Q: What is the target, and where does the binder sit?

A: The target is a CBS domain-containing protein, possibly just one domain of it. The site is mostly helical, with adjoining loops, and mixes hydrophobic and charged side chains. Every structure and effect described here is a prediction, with no binding measurements behind it.

Q: The target sequence is MHVRDIMITDVVSCSVAEPLQTAVGKMLDAGVGSVIVTREGNPTGIVTETDVLWEGYDTGRCFENISVEEAMSHPLVTIAPDRTVQSASRKMIDDGIKKLAVVDGLDLVGIITLTDLVSHEDDLLDQAHREEAQRLDWEL

The starting binder is GKEEYKKAYDELLDLYRELKRNPNSGQNEEEFFEKAREFIDVAEEFYEERGLDFDEDDYIDFIAFLFVLAYGENLPV

Backbone model:
């Protein structure tokens, strides 16, 4: 099973130049925990709920006075849509993150999250087991 | 052979389930990764016995996948 098979394609995003208040507004309106940040249409970073909390705590400033560029995590960590969900899991561990932007060439095409992997656990395990058994002539 | 592979796979999944039940246990994590290394070795031998190419990265990716699923939202990052 590949990243494209379980990724969320309706990606919530904002521009690097916008205030953090805009990113927070989008999180609340869409019910999402992160917003992808673009610079001139190019995916550049991500703002998470944790980023928002740290920025507010460290600065004490109103969200409309903090730029998305100041608050975002960068560089953006990405994965191609044709990679396996197993390789996405390894990248999450290696980079210490729970969300990956799915990028095809220069195009932001989705987001894959730890929550999506967990929600597909049984199907992913069953598929991986059946594929290995079939390839190796392994009877279940 | 097939029996050794399936035994190692089943033991790894048992430890995955134990880790999932108690992810904050360092002992469960150590036991999981010890079994994961053993499983990779068994898988390598299984492929060699059949004249197949062994890709260790596929198995490391699978181990990472089990680890992520065991912790879920509690993944220590």
């Amino acid at each position: 099973m590949h990243v494209r098979d379980i990724m969320i394609t309706d990606v919530v995003s904002c521009s690097v130049a916008e205030p953090l208040q805009t990113a927070v507004g989008k999180m609340l309106d869409a019910g999402v925990g992160s917003v992808i940040v673009t610079r001139e249409g190019n995916p550049t970073g991500i703002v998470t709920e944790t980023d928002v909390l740290w920025e507010g705590y460290d600065t004490g400033r109103c969200f409309e006075n903090i730029s998305v560029e100041e608050a975002m995590s960068h560089p953006l960590v990405t994965i191609a849509p044709d990679r396996t969900v197993q390789s996405a899991s390894r990248k999450m561990i290696d980079d210490g993150i729970k969300k990956l932007a799915v990028v095809d060439g220069l195009d932001l095409v989705g987001i894959i999250t730890l929550t999506d992997l967990v929600s597909h656990e049984d199907d992913l395990l069953d598929q991986a087991h059946r594929e290995e058994a079939q390839r190796l002539d392994w009877e279940l | 052979g097939k029996e050794e592979y399936k035994k190692a796979y089943d033991e790894l999944l048992d430890l995955y389930r134990e880790l999932k039940r108690n992810p904050n246990s360092g002992q469960n994590e150590e036991e999981f990764f010890e079994k994961a290394r053993e499983f990779i070795d068994v898988a390598e031998e299984f492929y060699e016995e059949r004249g197949l190419d062994f890709d260790e990265d596929d198995y490391i990716d699978f181990i990472a996948f089990l680890f992520v699923l065991a912790y879920g939202e509690n993944l220590p990052v």

How do they meet?

A: The binder has three helices and a tail, 77 residues in all, so higher numbers always belong to the target. Helix 1 lies along the target from Glu121 to Leu136, helix 2 touches Arg135 and Leu136, helix 3 covers Arg90, Ile93 and Leu114, and the tail reaches Lys98. Each variant is built on, and compared with, the best design so far.

Q: What does L13F/F39Y do?

A: Predicted affinity increases, and both mutations are carried forward. Neither position had a steady contact. Now Phe13 in helix 1 packs against the target's Leu125 and His129, while Tyr39 in helix 2 hydrogen-bonds to Glu132. The larger ring and the added hydroxyl probably each extend the binder's reach, though their shares cannot be separated.

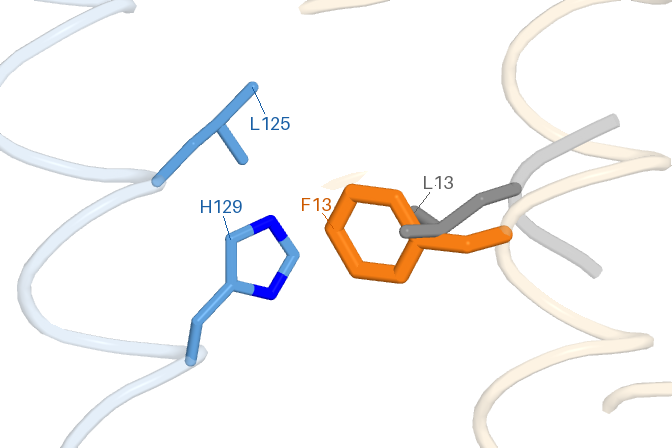
L13F beside Leu125 and His129, with the old side chain gray, the new one orange and target residues blue. These views use one predicted model apiece and draw its polar contacts as dashes; some don't hold up in repeat predictions, and the text doesn't count them.

Q: What about K2I/Y9K, in helix 1?

A: This variant is expected to be a weaker binder. Ile2 touches the target's Trp138 but gives up Lys2's hydrogen bond to the Leu136 backbone. Lys9 keeps a hydrogen bond to His129 and forms a salt bridge with Glu132, yet lacks the tyrosine's packing against His129. The new charge pair apparently cannot cover these losses.

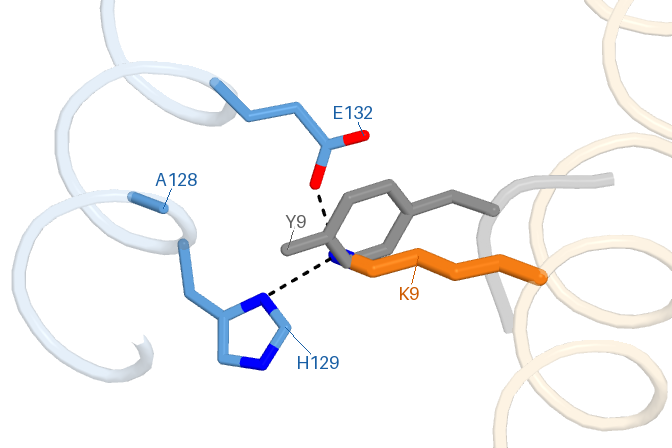
Y9K with the target's Ala128, His129 and Glu132.

Q: And Y47P/E49F, in helix 2?

A: Predicted affinity decreases sharply. Tyr47 lay against the target's Arg135 and Trp138, whereas proline makes no lasting contact and may distort the helix. Position 49, which only grazed Leu140, gains packing on Leu136 and a backbone hydrogen bond to Arg135, but the binder's Tyr5 and Phe46 lose their packing on that arginine.

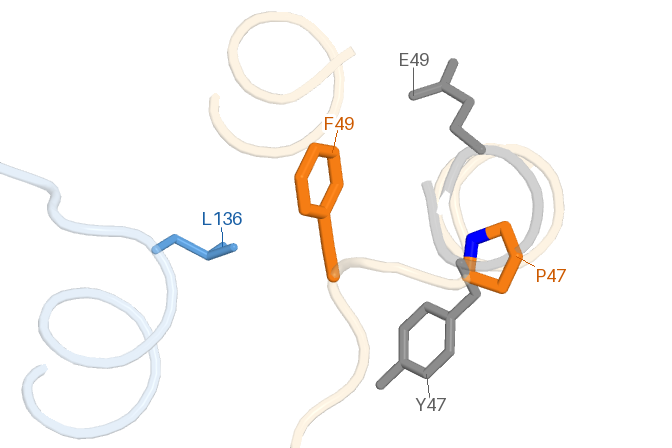
E49F and Y47P near the target's Leu136, with the old binder laid onto the new pose.

Q: How does E73P/L75F fare in the tail?

A: It is inferior by the score. Both positions keep their backbone hydrogen bonds to the target's Lys98, and Phe75 adds Ile93 to the Leu114 contact that leucine made. Proline, however, cannot reproduce Glu73's hydrogen bond to Thr115, which may matter more than the extra packing.

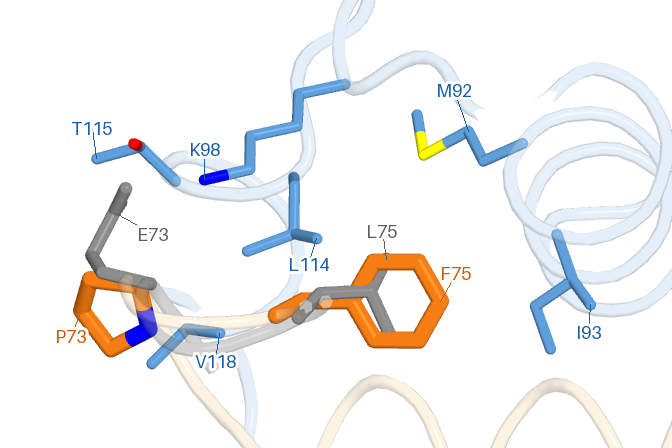
L75F and E73P near the target's Ile93, Lys98, Leu114 and Thr115.

Q: What happens with Y47H/L66Q?

A: The pair is predicted to diminish binding greatly. The smaller His47 holds neither Arg135 nor Trp138 on the target. In helix 3, Leu66 only brushed Leu125, and glutamine has no stable contact. Losing the tyrosine is the visible cost, although a polar residue at 66 might also unsettle the binder's fold.

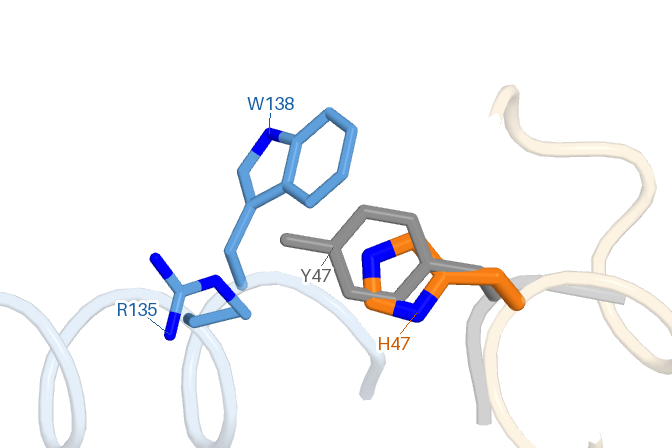
Y47H with the target's Arg135 and Trp138.

Q: What does F62G/L75F do?

A: A much weaker binder is expected. Phe62 in helix 3 rested on the target's Ala128; glycine gives up that contact, scarcely reaches Gln86 and tends to destabilize helices. Phe75 spreads over Ile93, Lys98 and Leu114 but loses its backbone hydrogen bond to Lys98. Neither pairing with L75F has helped, despite its broader packing.

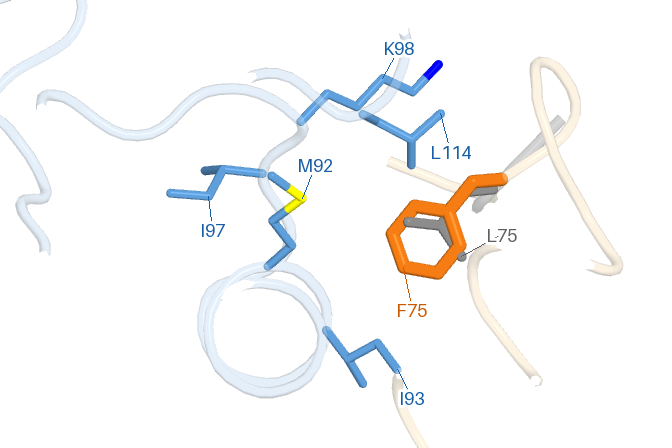
L75F among the target's Ile93, Lys98 and Leu114.

Q: And K2Y/Y9S?

A: Predicted affinity decreases steeply. Both positions let go of the target: Tyr2 does not replace lysine's hold on Leu136, and Ser9 loses His129 and Glu132. Serine has a hydroxyl, as tyrosine does, but is presumably too short to deliver it and offers little surface for packing.

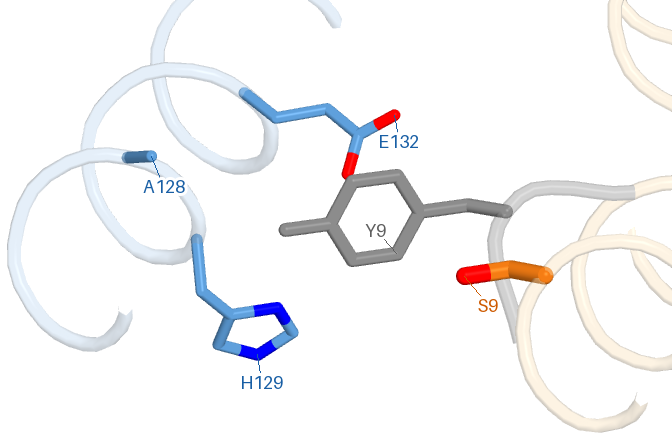
Y9S with the target's Ala128, His129 and Glu132.

Q: What about F65L/V77Q?

A: Predicted affinity is essentially unchanged, and the pair is not adopted. Leu65 in helix 3 keeps the target's Gln86 and Leu124 and trades Val85 for Ser89. At the tail's end, Gln77 retains Lys98 but loses valine's packing on Gly96 and Ile97. Both mutations could be neutral, or their effects could cancel.

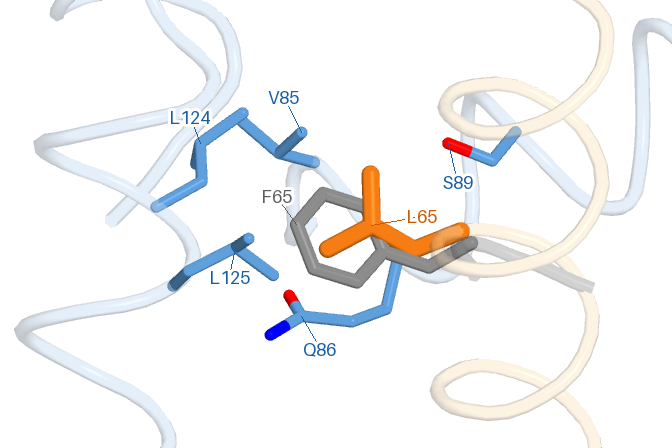
F65L beside the target's Val85, Gln86, Ser89 and Leu124.

Q: How does F13E/E73D turn out?

A: It is far inferior by the score. Glu13 hydrogen-bonds to the target's His129 but loses the ring's packing on it and on Leu125, a hydrophobic neighbor ill suited to a charge. Asp73 keeps the backbone bond to Lys98 but loses Thr115, probably because it is one carbon shorter than glutamate.

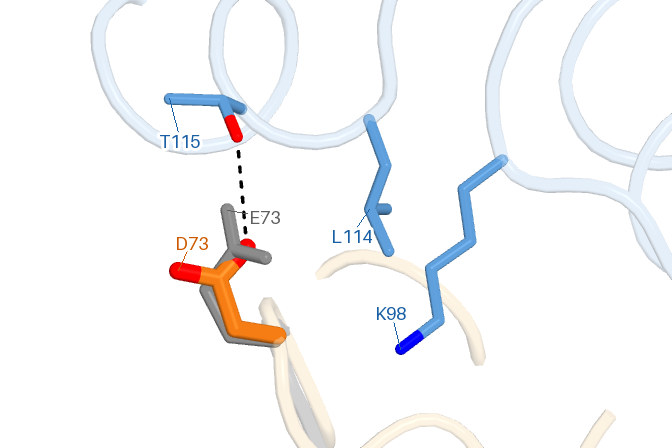
E73D with the target's Lys98, Leu114 and Thr115.

Q: What is the effect of Y9Q/Y39W?

A: It is predicted to diminish binding. Gln9 hydrogen-bonds to the target's Glu132 but abandons His129 and the tyrosine's packing. Trp39 loses the hydrogen bond to Glu132 and hardly meets that residue. Tyrosine's combination of a ring and a terminal hydroxyl seems to suit this stretch better.

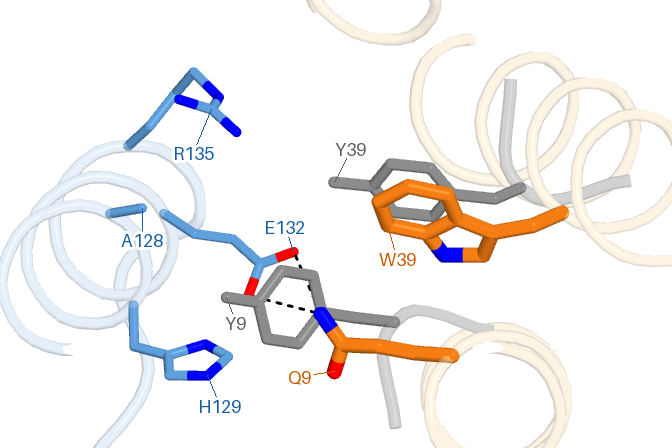
Y9Q and Y39W near the target's His129, Glu132 and Arg135.

Q: And Y47Q/V77W?

A: This variant is expected to be a weaker binder. Trp77 keeps valine's contacts, adds the target's Ile93 and makes hydrogen bonds along the loop from Gly96 to Lys98. Gln47, though, loses Trp138 and only skims Arg135. Every replacement of Tyr47 has lost this packing, suggesting a cost that the tail's gains cannot repay.

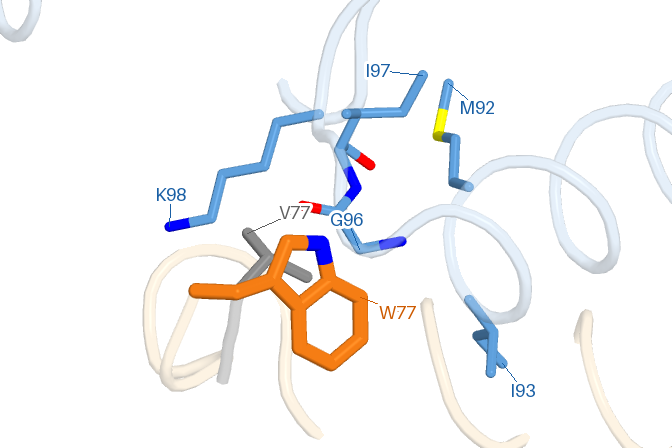
V77W against the target's Ile93, Gly96, Ile97 and Lys98.

Q: What does K6R/A64K do?

A: Predicted affinity decreases by a wide margin. Arg6 in helix 1 touches the target's Leu136 just as lysine did. In helix 3, Ala64 sat against Arg90; Lys64 adds Ile93 and a salt bridge to Asp94, but brings a positive charge close to that arginine. The binder's Ile60 also loses Arg90, so repulsion and crowding are plausible causes.

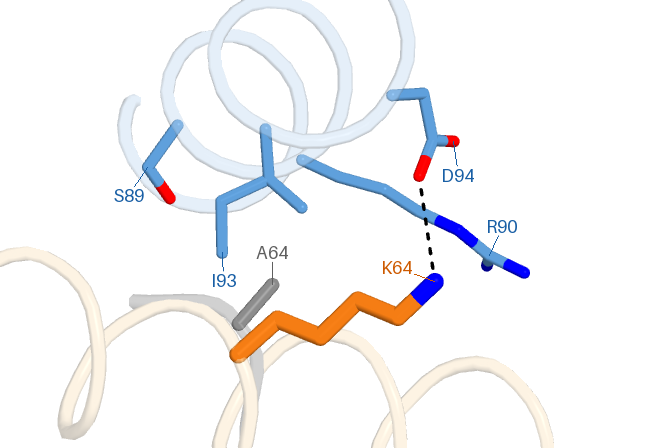
A64K with the target's Arg90, Ile93 and Asp94.

Q: What about Y9N/F46M?

A: The result is inferior by the score. The short Asn9 holds neither His129 nor Glu132 on the target. In helix 2, position 46 moves from Arg135 to Leu136 and Trp138 as methionine replaces the ring. Lys2 also loses Leu136, so a loosened helix 1 may be responsible.

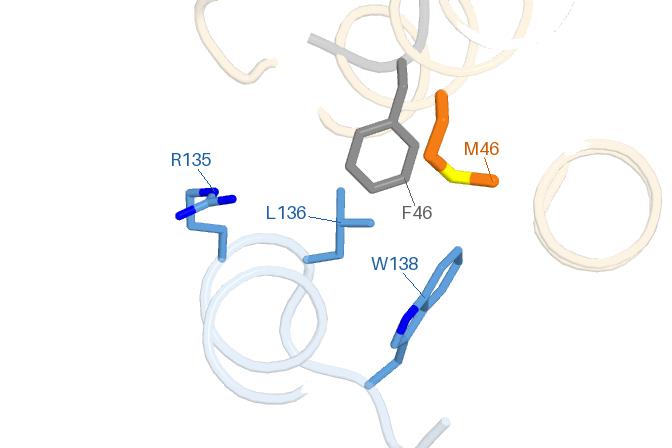
F46M beside the target's Arg135, Leu136 and Trp138.

Q: How does L52M/V77Q fare?

A: It is predicted to diminish binding. Leu52, in the loop after helix 2, packed against the target's Trp138; methionine does not, and the binder's Tyr47 and Arg50 lose contacts with that residue too. Gln77 again keeps only Lys98. Since V77Q was tolerated alongside F65L, the disruption around Trp138 is the likelier cause.

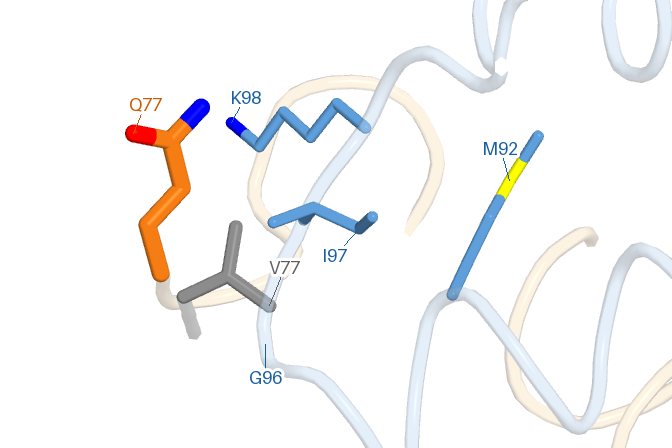
V77Q with the target's Gly96, Ile97 and Lys98.

Q: And Y59I/F65L, in helix 3?

A: Predicted affinity decreases. Tyr59 hydrogen-bonded to the target's Arg135, which an isoleucine side chain cannot do, and Ile59 sits at the fringe of Glu132 and Arg135. Leu65 keeps Gln86 and Leu124 while losing Val85. Leucine was tolerated there before, which points toward the missing tyrosine without proving it.

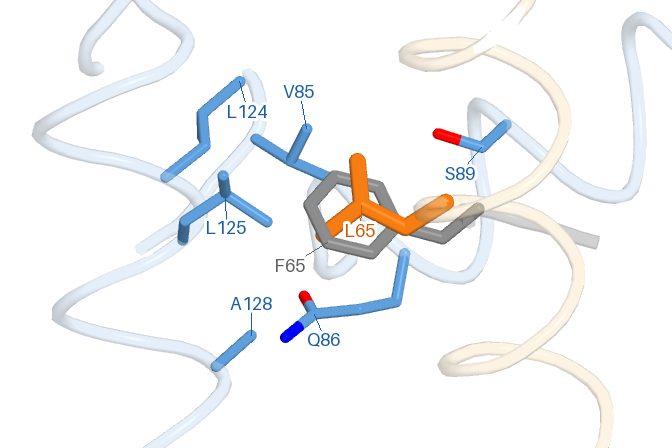
F65L near the target's Val85, Gln86 and Leu124.

Q: What happens with I60Y/F62H?

A: A weaker binder is expected. Tyr60 lies on the target's Arg90 as isoleucine did, gaining no new partner. His62 makes only glancing contact with Gln86 and Ala128, where phenylalanine packed on Ala128. As with glycine, the outcome suggests that this spot prefers a sizable nonpolar side chain.

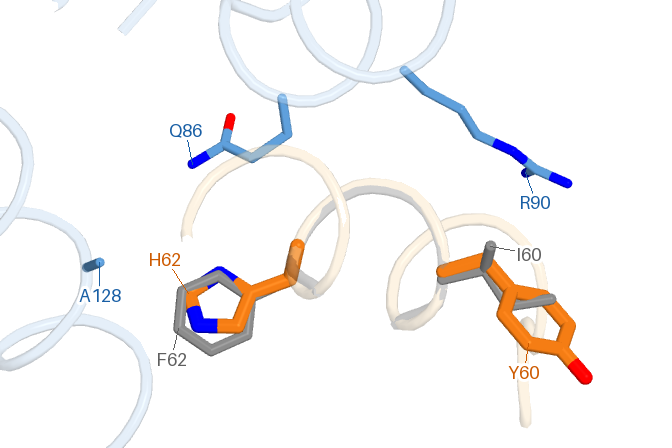
F62H and I60Y with the target's Gln86, Arg90 and Ala128.

Q: What does K20Q/E73M do?

A: It is predicted to diminish binding severely. In helix 1, Lys20's salt bridge with the target's Glu121 becomes a neutral hydrogen bond. Met73 loses the bonds to both Thr115 and Lys98, and the binder's Val77 slips off Gly96 and Ile97. The variant seems to weaken a charge pair and the tail's anchor at once.

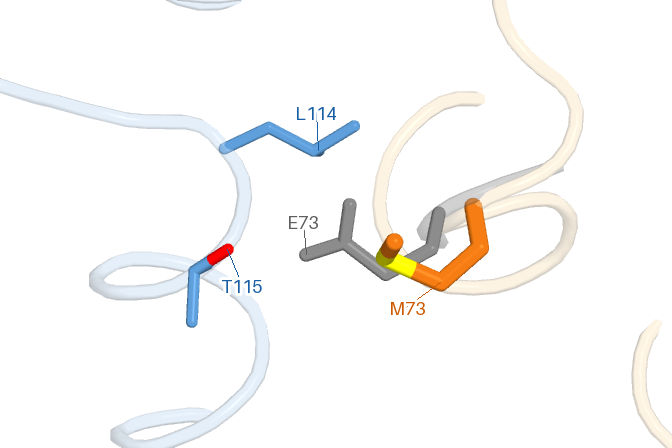
E73M beside the target's Leu114 and Thr115.

Q: What about D61V/F67I?

A: This pair is much inferior by the score. Val61 still touches the target's Gln86 and Arg90 but loses Ser87 and aspartate's salt bridge to Arg90. Ile67 packs on Ile93, as phenylalanine did. The lost charge pair is the clearest explanation, though two beta-branched residues may also weaken helix 3.

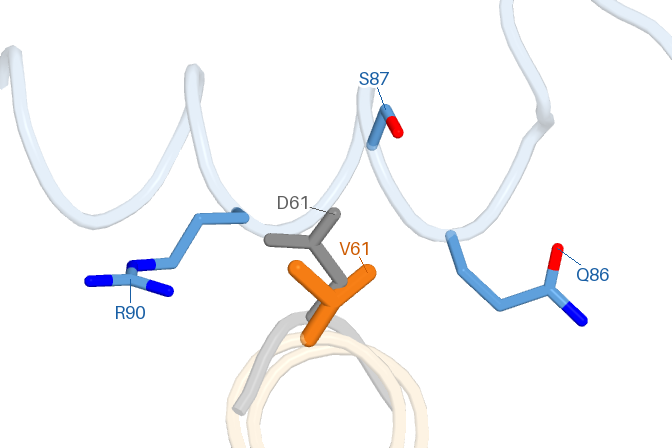
D61V with the target's Gln86, Ser87 and Arg90.

Q: And F65L/Y71M?

A: The pair is predicted to boost binding, and both mutations are kept. Leu65 trades the target's Val85 for Ser89 while holding Gln86 and Leu124. The binder's Ala64 also gains Ser89, and Tyr9 adds hydrogen bonds to the backbone of Ala128 and His129, although Leu69 loses Leu125. Position 71 in helix 3 has no steady target contact before or after, so the contacts leave its role unexplained. The smaller leucine may let the binder settle closer, but its other pairings brought no gain.

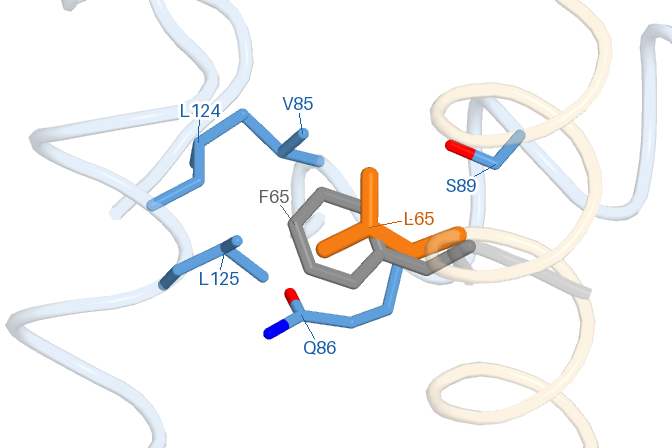
F65L among the target's Val85, Gln86, Ser89 and Leu124.

Q: Which design is best overall?

A: The one carrying L13F/F39Y/F65L/Y71M. It is expected to be a much stronger binder than the start, and its interface is predicted with confidence. Its sequence is GKEEYKKAYDELFDLYRELKRNPNSGQNEEEFFEKAREYIDVAEEFYEERGLDFDEDDYIDFIALLFVLAMGENLPV

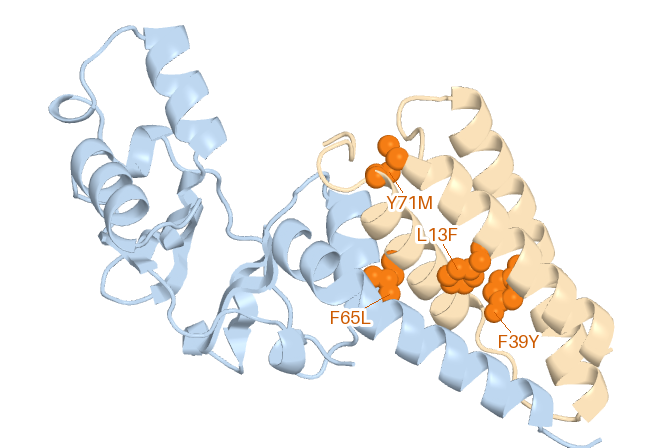
The final complex, with the target pale blue, the binder pale orange and side chains that differ from the start as orange spheres.

Q: What does this target want from a binder?

A: Mutations came in pairs, so preferences at single positions are inferences. Along the target's helix from Leu125 to Arg135 and on to Trp138, the predictions favor aromatic binder residues: Phe13, Phe62 and Tyr47 for packing, and Tyr9, Tyr39 and Tyr59 for hydrogen bonds at a distance. Lys2 and Leu52 help hold Leu136 and Trp138.

They also favor opposite charges, with the binder's Asp61 facing Arg90 and Lys20 facing Glu121. Helix 3 fits with a small Ala64 and a hydrophobic residue at 65, leucine when paired with Met71. The tail does best with Glu73, which reaches Thr115 while its backbone binds Lys98.

The predictions disfavor a positive charge beside the target's Arg90, proline or glycine in the contacting helices, and shorter or more polar replacements for the key rings. Extra bulk at binder positions 60, 75 and 77 never made up for contacts lost elsewhere.